Client: My target is the cell division protein ZapA from an Acidobacteriota bacterium, and I have an 84-residue minibinder designed against it.

Target sequence: MGEDSKQVTAVKIFNQTYQVSSGGDPEYVKQLARYVDQVMTEVFENTSAVDSLKVAVLAALNIADERFAARQQLETLDDTVTEKSEEMISLLDPLVGSSP

Starting design: NAAIDRFEELANKYIAAHPGSPVADLLRDHKDYVKTYREIVATHEAGPSDGAGEELKRLYAEADRLVAKVDKKLPEVKEMLANS

The two are predicted to dock like this:
């Protein structure tokens, strides 16, 4: 019944045009398509792969790696902020808590 | 993040009781780091866009610089507090 499920956006990825469900945000889907196209182009230019399916698989691996790398970076960042804050808490807590 | 809020609460209480304390410099450096941390999170949540990768690279480099600044300041402040 969703009107949004029928919204399709034409995108060009690696010289091919696809009709992709946009879910009401065609500009975001175009943004994703530009990024996928960029990754596939870089794979093509940096490898000896000439098969477009192999280029697509390698691009998918790169994007998956970027996703897990970004997740790891965010987790490390959050852990570091928390660790530093807790270290400073330990420094001050006895001084403030014992100073009534 | 509860640890961020707790430190700022303790630091503000300590500074109020000890004007001129080097804890104020530590709080300022921590706030700068937290601001950059929040910008990184927001940039990731905004998704891919033109220039987002370069912005993230810049922000992570700034976060590394700011945490190094905190790492340098923290033992200095700890020693100053131990001597008072």
């Amino acid at each position: 019944m969703g009107e949004d499920s029928k919204q399709v956006t034409a995108v060009k990825i690696f010289n091919q045009t696809y009709q992709v469900s946009s879910g009401g945000d065609p500009e975001y889907v175009k943004q994703l398509a530009r990024y996928v196209d960029q990754v596939m182009t870089e794979v093509f230019e940096n490898t000896s792969a000439v098969d477009s399916l192999k280029v697509a698989v390698l691009a998918a691996l790169n994007i998956a790696d970027e996703r897990f790398a970004a997740r790891q970076q965010l987790e490390t960042l959050d852990d570091t902020v928390t660790e530093k804050s807790e270290e400073m808490i330990s420094l001050l807590d006895p001084l403030v808590g014992s100073s009534p | 993040n509860a640890a961020i809020d707790r430190f700022e609460e303790l630091a503000n209480k300590y500074i109020a009781a000890h004007p001129g304390s080097p804890v104020a410099d530590l709080l300022r450096d921590h706030k700068d780091y937290v601001k950059t941390y929040r910008e990184i999170v927001a940039t990731h949540e905004a998704g891919p866009s033109d220039g987002a990768g370069e912005e993230l690279k810049r922000l992570y480099a700034e976060a590394d610089r700011l945490v190094a600044k905190v790492d340098k300041k923290l033992p200095e402040v700890k020693e100053m507090l131990a001597n008072s």

How does it sit?

Consultant: The binder lays three helices along a largely hydrophobic helical stretch of the target, from Ala70 to Val96. Binder Phe7, Leu10 and Tyr14 cover target Met88 through Val96, while binder Tyr33, Tyr37 and Ile40 meet the area around target Leu77 and Val81. Binder Pro48, in a loop, reaches a separate patch at target Gln31, Leu32 and Tyr35. All structures and effects here come from computation, with no experiment behind them.

Client: Take the starting design as the current lead. Its Asp71, in the third helix, forms a salt bridge with target Lys84. Does Asp71Gln weaken binding?

Consultant: No, predicted binding looks unaffected. Gln71 hydrogen-bonds to the same lysine, which suggests that a negative charge is optional here. The current lead stays.

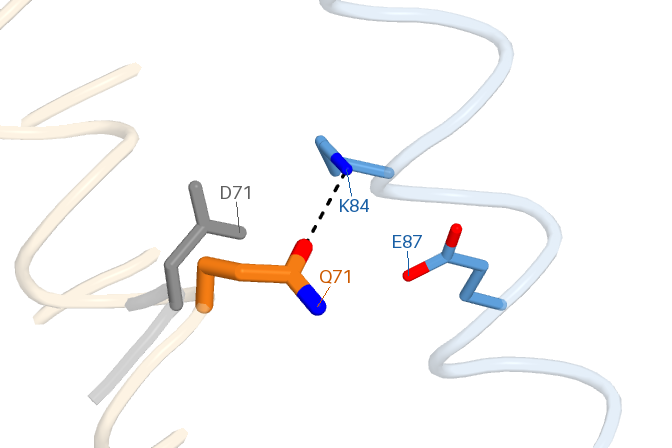
Binder Asp71Gln near target Lys84 and Glu87, with the old side chain gray, the new one orange and target residues blue. Dashes in these pictures mark polar contacts in a single prediction; the text counts only contacts that most of the models share.

Client: Binder Phe7, in the first helix, rests against target Met88, Ile89 and Leu92. Does the Phe7Ser/Asp71Pro mutant, which also replaces that salt-bridging aspartate, bind more tightly than the current lead?

Consultant: No, about as tightly in the prediction, so it is set aside. Ser7 touches target Ile89 and hydrogen-bonds to Ser85, while Pro71 makes no lasting contact. Binder Tyr14 and Leu27 now reach target Leu92, perhaps compensating for the missing ring. Proline usually strains a helix, but no net cost shows.

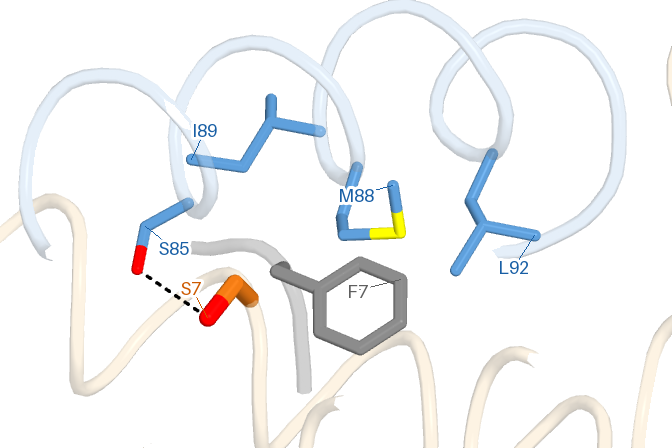
Binder Phe7Ser with target Ser85, Met88, Ile89 and Leu92.

Client: Ala3, in the binder's first helix, only grazes target Thr82, Ser85, Glu86 and Ile89. Is Ala3Met better, worse or the same for binding?

Consultant: The same, as modelled, and the lead is unchanged. Methionine lies against target Glu86 and Ile89, but extra contact at this edge apparently adds little.

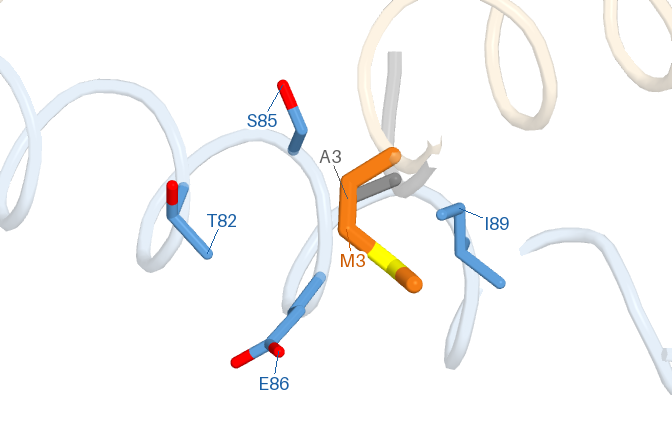
Binder Ala3Met beside target Thr82, Ser85, Glu86 and Ile89.

Client: The binder's terminal Asn1 hydrogen-bonds to target Thr82, and Ile40, in its second helix, touches target Leu77. Does Asn1Ile/Ile40Lys weaken binding?

Consultant: Yes, the predicted loss is large, and the pair is dropped. Ile1 has no stable contact. Lys40 lies along target Leu74 and Leu77 and forms a salt bridge with Asp78. Placing a charge among leucines may cost more than that bridge repays, or the lost hydrogen bond may matter. The pair cannot separate these explanations.

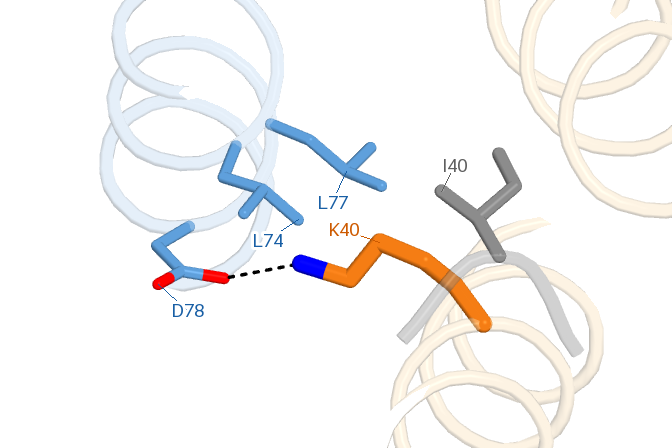
Binder Ile40Lys with target Leu74, Leu77 and Asp78.

Client: Binder Leu26, in the second helix, meets target Met88, and Tyr60, in the third, meets target Gln73 and Leu77. Does Leu26Ser/Tyr60Leu bind more tightly than the current lead?

Consultant: No, computed binding is about level, so the lead holds. Ser26 hardly reaches Met88, and Leu60 keeps only Gln73. Other binder residues still cover Met88 and Leu77, which may explain why smaller side chains are tolerated.

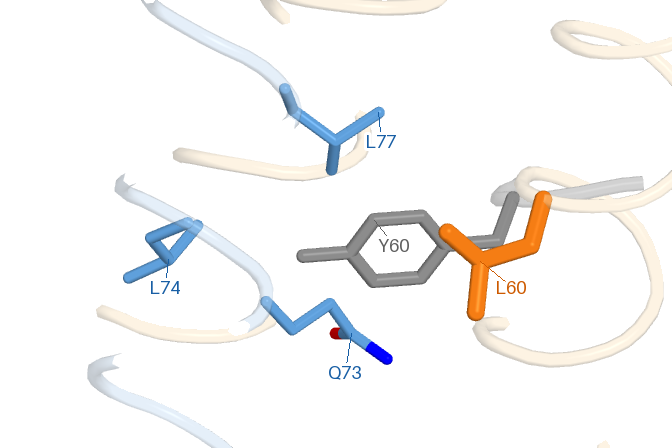
Binder Tyr60Leu near target Gln73, Leu74 and Leu77.

Client: In the binder's first helix, Arg6 touches target Ile89 and pairs with Asp93. In its third, Ala63 just brushes target Leu77. Is Arg6Thr/Ala63Ile better, worse or the same?

Consultant: The same by prediction, and neither mutation is kept. Thr6 retains Ile89 without the salt bridge, and Ile63 settles against Leu77. Either both changes are minor or they offset each other.

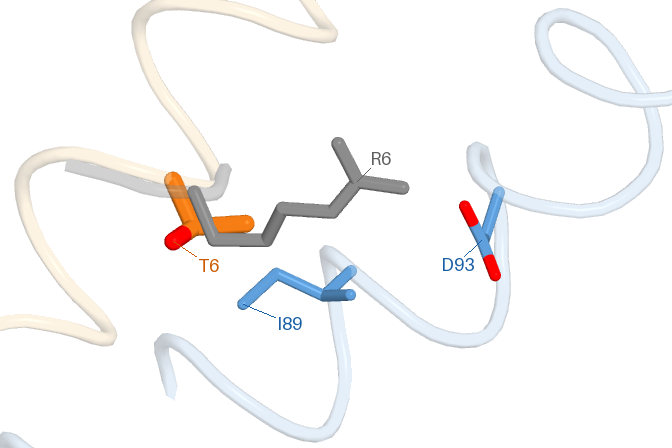
Binder Arg6Thr with target Ile89 and Asp93.

Client: In the binder's second helix, Leu27 has no consistent target contact, while Tyr37 lies against target Leu77, Asp78 and Val81 and hydrogen-bonds to Asp78. Does Leu27Ala/Tyr37Gln weaken binding?

Consultant: No, it is predicted to strengthen it, and this mutant becomes the current lead. Gln37 keeps Leu77, Val81 and the hydrogen bond, while Ala27 skims target Met88. Contacts shift elsewhere too: binder Phe7 trades target Ile89 for Ser85, and binder Tyr14 gains target Leu92. Slimmer side chains may let the helices seat more comfortably, though neither mutation can be credited alone.

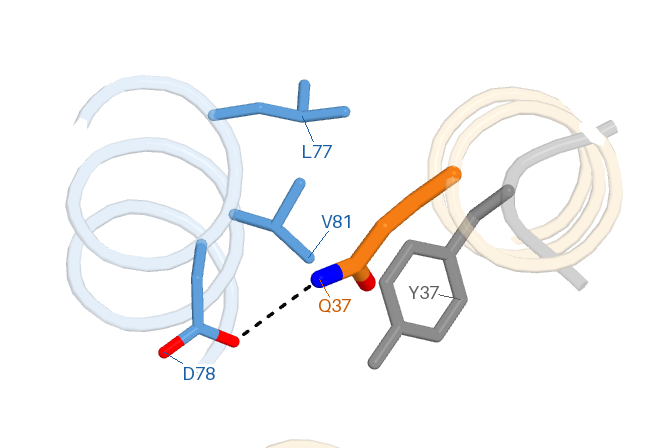
Binder Tyr37Gln with target Leu77, Asp78 and Val81.

Client: Further along that helix, binder His44 now touches target Leu74. Does His44Tyr bind more tightly than the current lead?

Consultant: No, less tightly in the model, so histidine stays. Tyr44 reaches both Ala70 and Leu74 of the target, but binder His30 loses target Lys84 and several distant contacts rearrange. The larger ring may nudge the binder out of its preferred position.

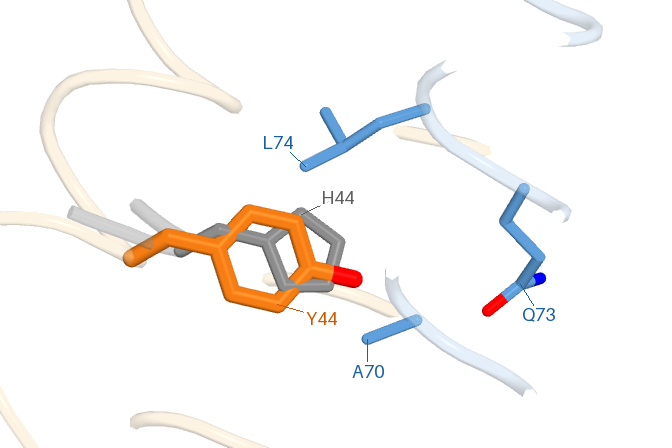
Binder His44Tyr near target Ala70, Gln73 and Leu74.

Client: Binder Gly20 is in the loop between the first two helices, without a regular target contact. Is Gly20Asp better, worse or the same?

Consultant: The same, computationally, and it is not adopted. Asp20 finds no partner either, so its charge probably just meets solvent.

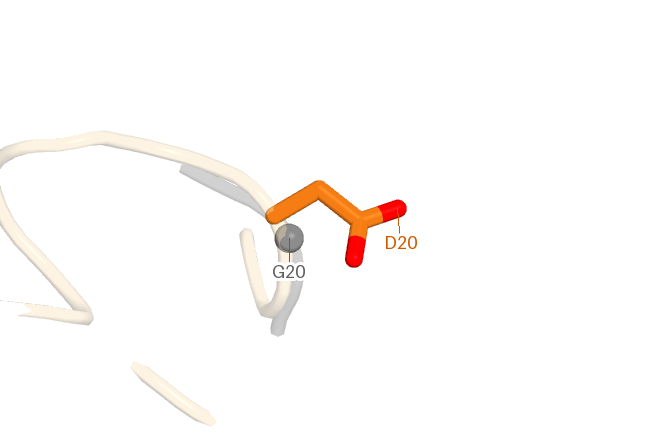
Binder Gly20Asp, with no target residue close enough to be drawn.

Client: Binder Asn1 still hydrogen-bonds to target Thr82, and Gly47, in the loop after the second helix, lightly touches target Tyr28 and Gln31. Does Asn1Gln/Gly47Ser weaken binding?

Consultant: Yes, the prediction is weaker, and the lead stands. Neither new residue holds a contact. Binder Pro48 leaves target Leu32 and Tyr35 for Tyr28, and binder Ala46 loses its backbone hydrogen bond to target Gln31, although binder Asp50 gains a salt bridge with target Arg34. Glycine may allow a loop shape that serine disfavors, but losing Asn1 could also contribute.

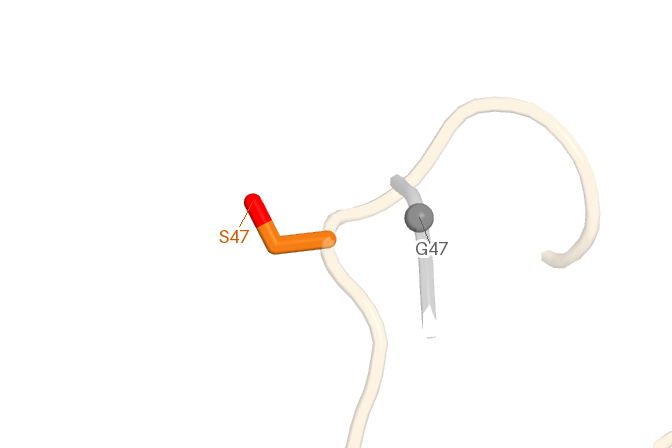
Binder Gly47Ser, with the old binder laid onto the new pose and no target residue close enough to be drawn.

Client: Binder Tyr33, in the second helix, covers target Leu77, Thr80 and Val81. Does Tyr33Phe bind more tightly than the current lead?

Consultant: No, it is expected to bind just as tightly, so tyrosine remains. Phenylalanine covers the same residues, suggesting that the ring makes the contact and the hydroxyl adds little.

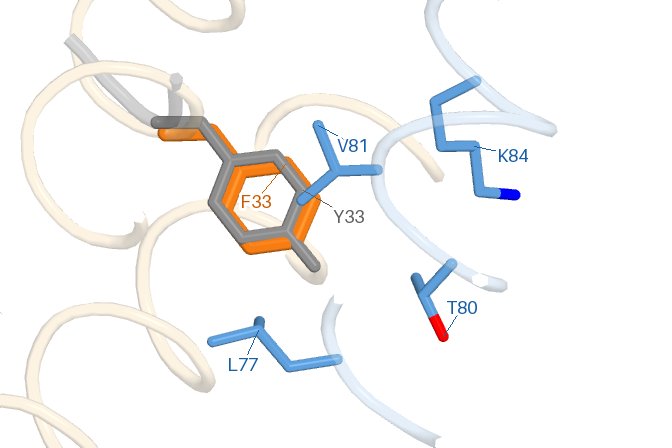
Binder Tyr33Phe with target Leu77, Thr80, Val81 and Lys84.

Client: Binder Phe7 now sits against target Ser85, Met88 and Leu92, and Val67, in the third helix, against target Lys84. Is Phe7Tyr/Val67Ile better, worse or the same?

Consultant: The same in the prediction, and the lead carries on. Tyr7 adds target Ile89, and Ile67 adds target Thr80. These modest enlargements seem to fit without improving anything.

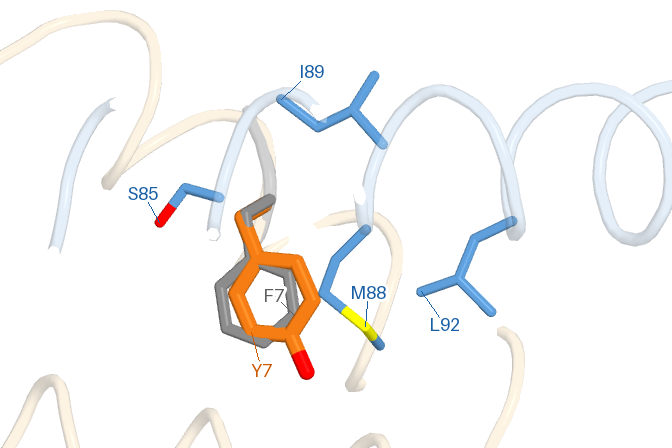
Binder Phe7Tyr among target Ser85, Met88, Ile89 and Leu92.

Client: The binder's loop residue Pro48 nestles against target Leu32 and Tyr35, with its backbone hydrogen-bonded to Gln31. Does Pro48Met weaken binding?

Consultant: Yes, the model predicts a sharp drop, so proline stays. Met48 keeps all those interactions and also leans on Gln31, so the local contacts don't explain it. Proline restricts the backbone, and it may hold this loop in a shape ready to meet the target.

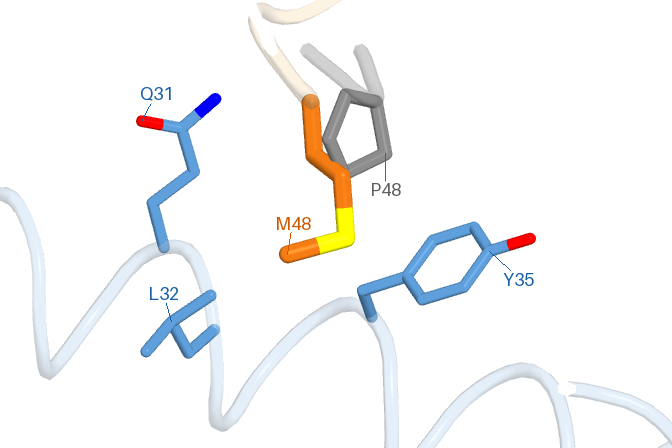
Binder Pro48Met with target Gln31, Leu32 and Tyr35.

Client: Tyr14, in the binder's first helix, spans target Leu92, Leu95 and Val96, while binder Ala63 scarcely meets target Leu77. Does Tyr14Leu/Ala63Phe bind more tightly than the current lead?

Consultant: No, far less tightly as computed, and it is discarded. Leu14 reaches only Val96. Phe63 presses on target Leu77 and Val81, while binder Tyr33 loses Leu77 and binder His30 loses its hydrogen bond to the backbone of target Ser85. Lost hydrophobic cover at 14, crowding at 63 or both could be responsible. Isoleucine at 63 was tolerated in an earlier pair, so some growth there seems possible.

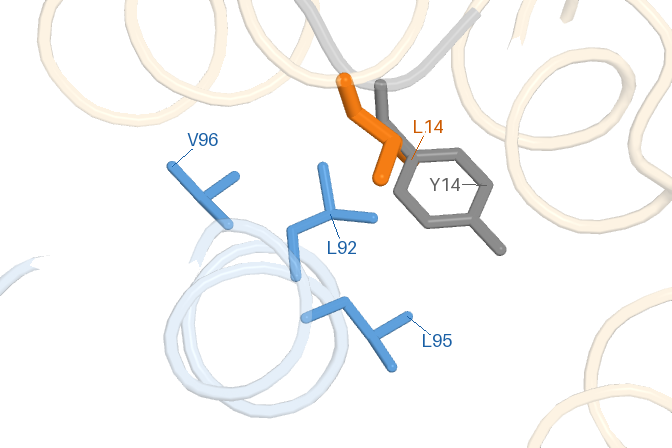
Binder Tyr14Leu near target Leu92, Leu95 and Val96.

Client: Binder Arg6 still touches target Ile89 and forms its salt bridge with Asp93. Is Arg6Ala better, worse or the same?

Consultant: The same, by the model, so the lead is retained. Ala6 keeps Ile89, and binder Phe7 regains it. As with threonine here, the salt bridge disappears without evident cost, perhaps because water competes for those charges.

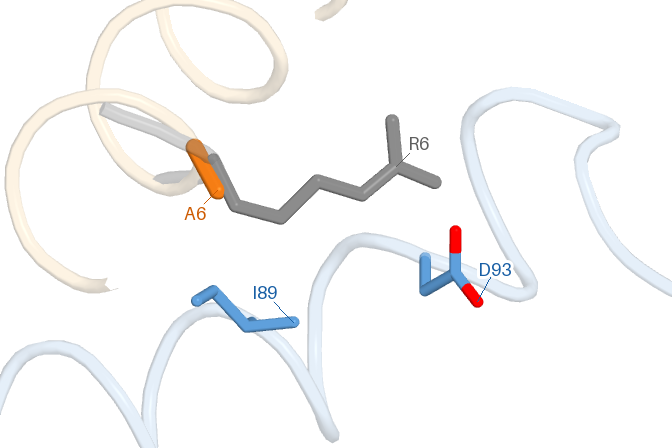
Binder Arg6Ala with target Ile89 and Asp93.

Client: The binder's loop residue Ser49 makes only glancing contact with target Gln31. Does Ser49Gly weaken binding?

Consultant: No, predicted binding strengthens, making this the current lead. Gly49 merely brushes target Tyr35, but neighboring binder Asp50 gains a salt bridge with target Arg34. That bridge also appeared in the less favorable Asn1Gln/Gly47Ser mutant, where Pro48 slipped. Glycine's backbone freedom may let the loop form it while keeping Pro48 seated.

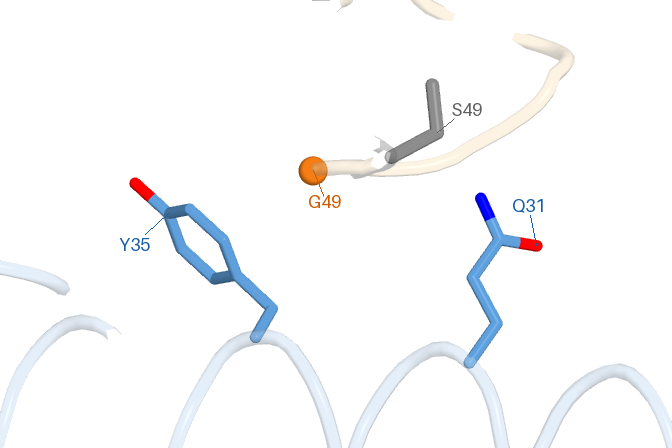
Binder Ser49Gly near target Gln31 and Tyr35.

Client: Which design comes out best overall?

Consultant: The one carrying Leu27Ala/Tyr37Gln/Ser49Gly. Its predicted binding is far better than the starting design's, and the interface is modelled with confidence.

Final design: NAAIDRFEELANKYIAAHPGSPVADLARDHKDYVKTQREIVATHEAGPGDGAGEELKRLYAEADRLVAKVDKKLPEVKEMLANS

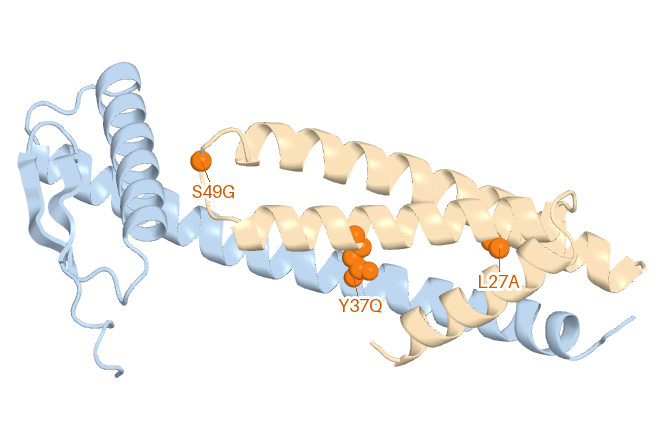
The whole final complex, with the target pale blue, the binder pale orange and the side chains that differ from the start as orange spheres.

Client: So what does this target want from a binder?

Consultant: The predictions favor hydrophobic cover along its helix from Leu74 to Val96. Binder Leu10 and Tyr14 serve the far end, an aromatic ring at 33 and Ile40 serve Leu77, and His30 hydrogen-bonds to target Ser85. Glutamine at 37, paired with alanine at 27, is favored and still reaches target Asp78. At the patch from target Gln31 to Tyr35, backbone shape seems to count most, with proline at binder 48, glycine at 49 and probably at 47, and Asp50 facing target Arg34.

Binder positions 3, 7 and 20 look permissive, and the salt bridges from 6 and 71 appear dispensable. The predictions disfavor methionine at 48 and tyrosine at 44. On evidence from paired mutations only, they also caution against replacing Asn1, a charge at 40, serine at 47, a smaller residue at 14 and a bulky ring at 63. Added contact alone is a poor guide, since several mutants touch more of the target at the mutated site and are predicted to bind no better, or worse.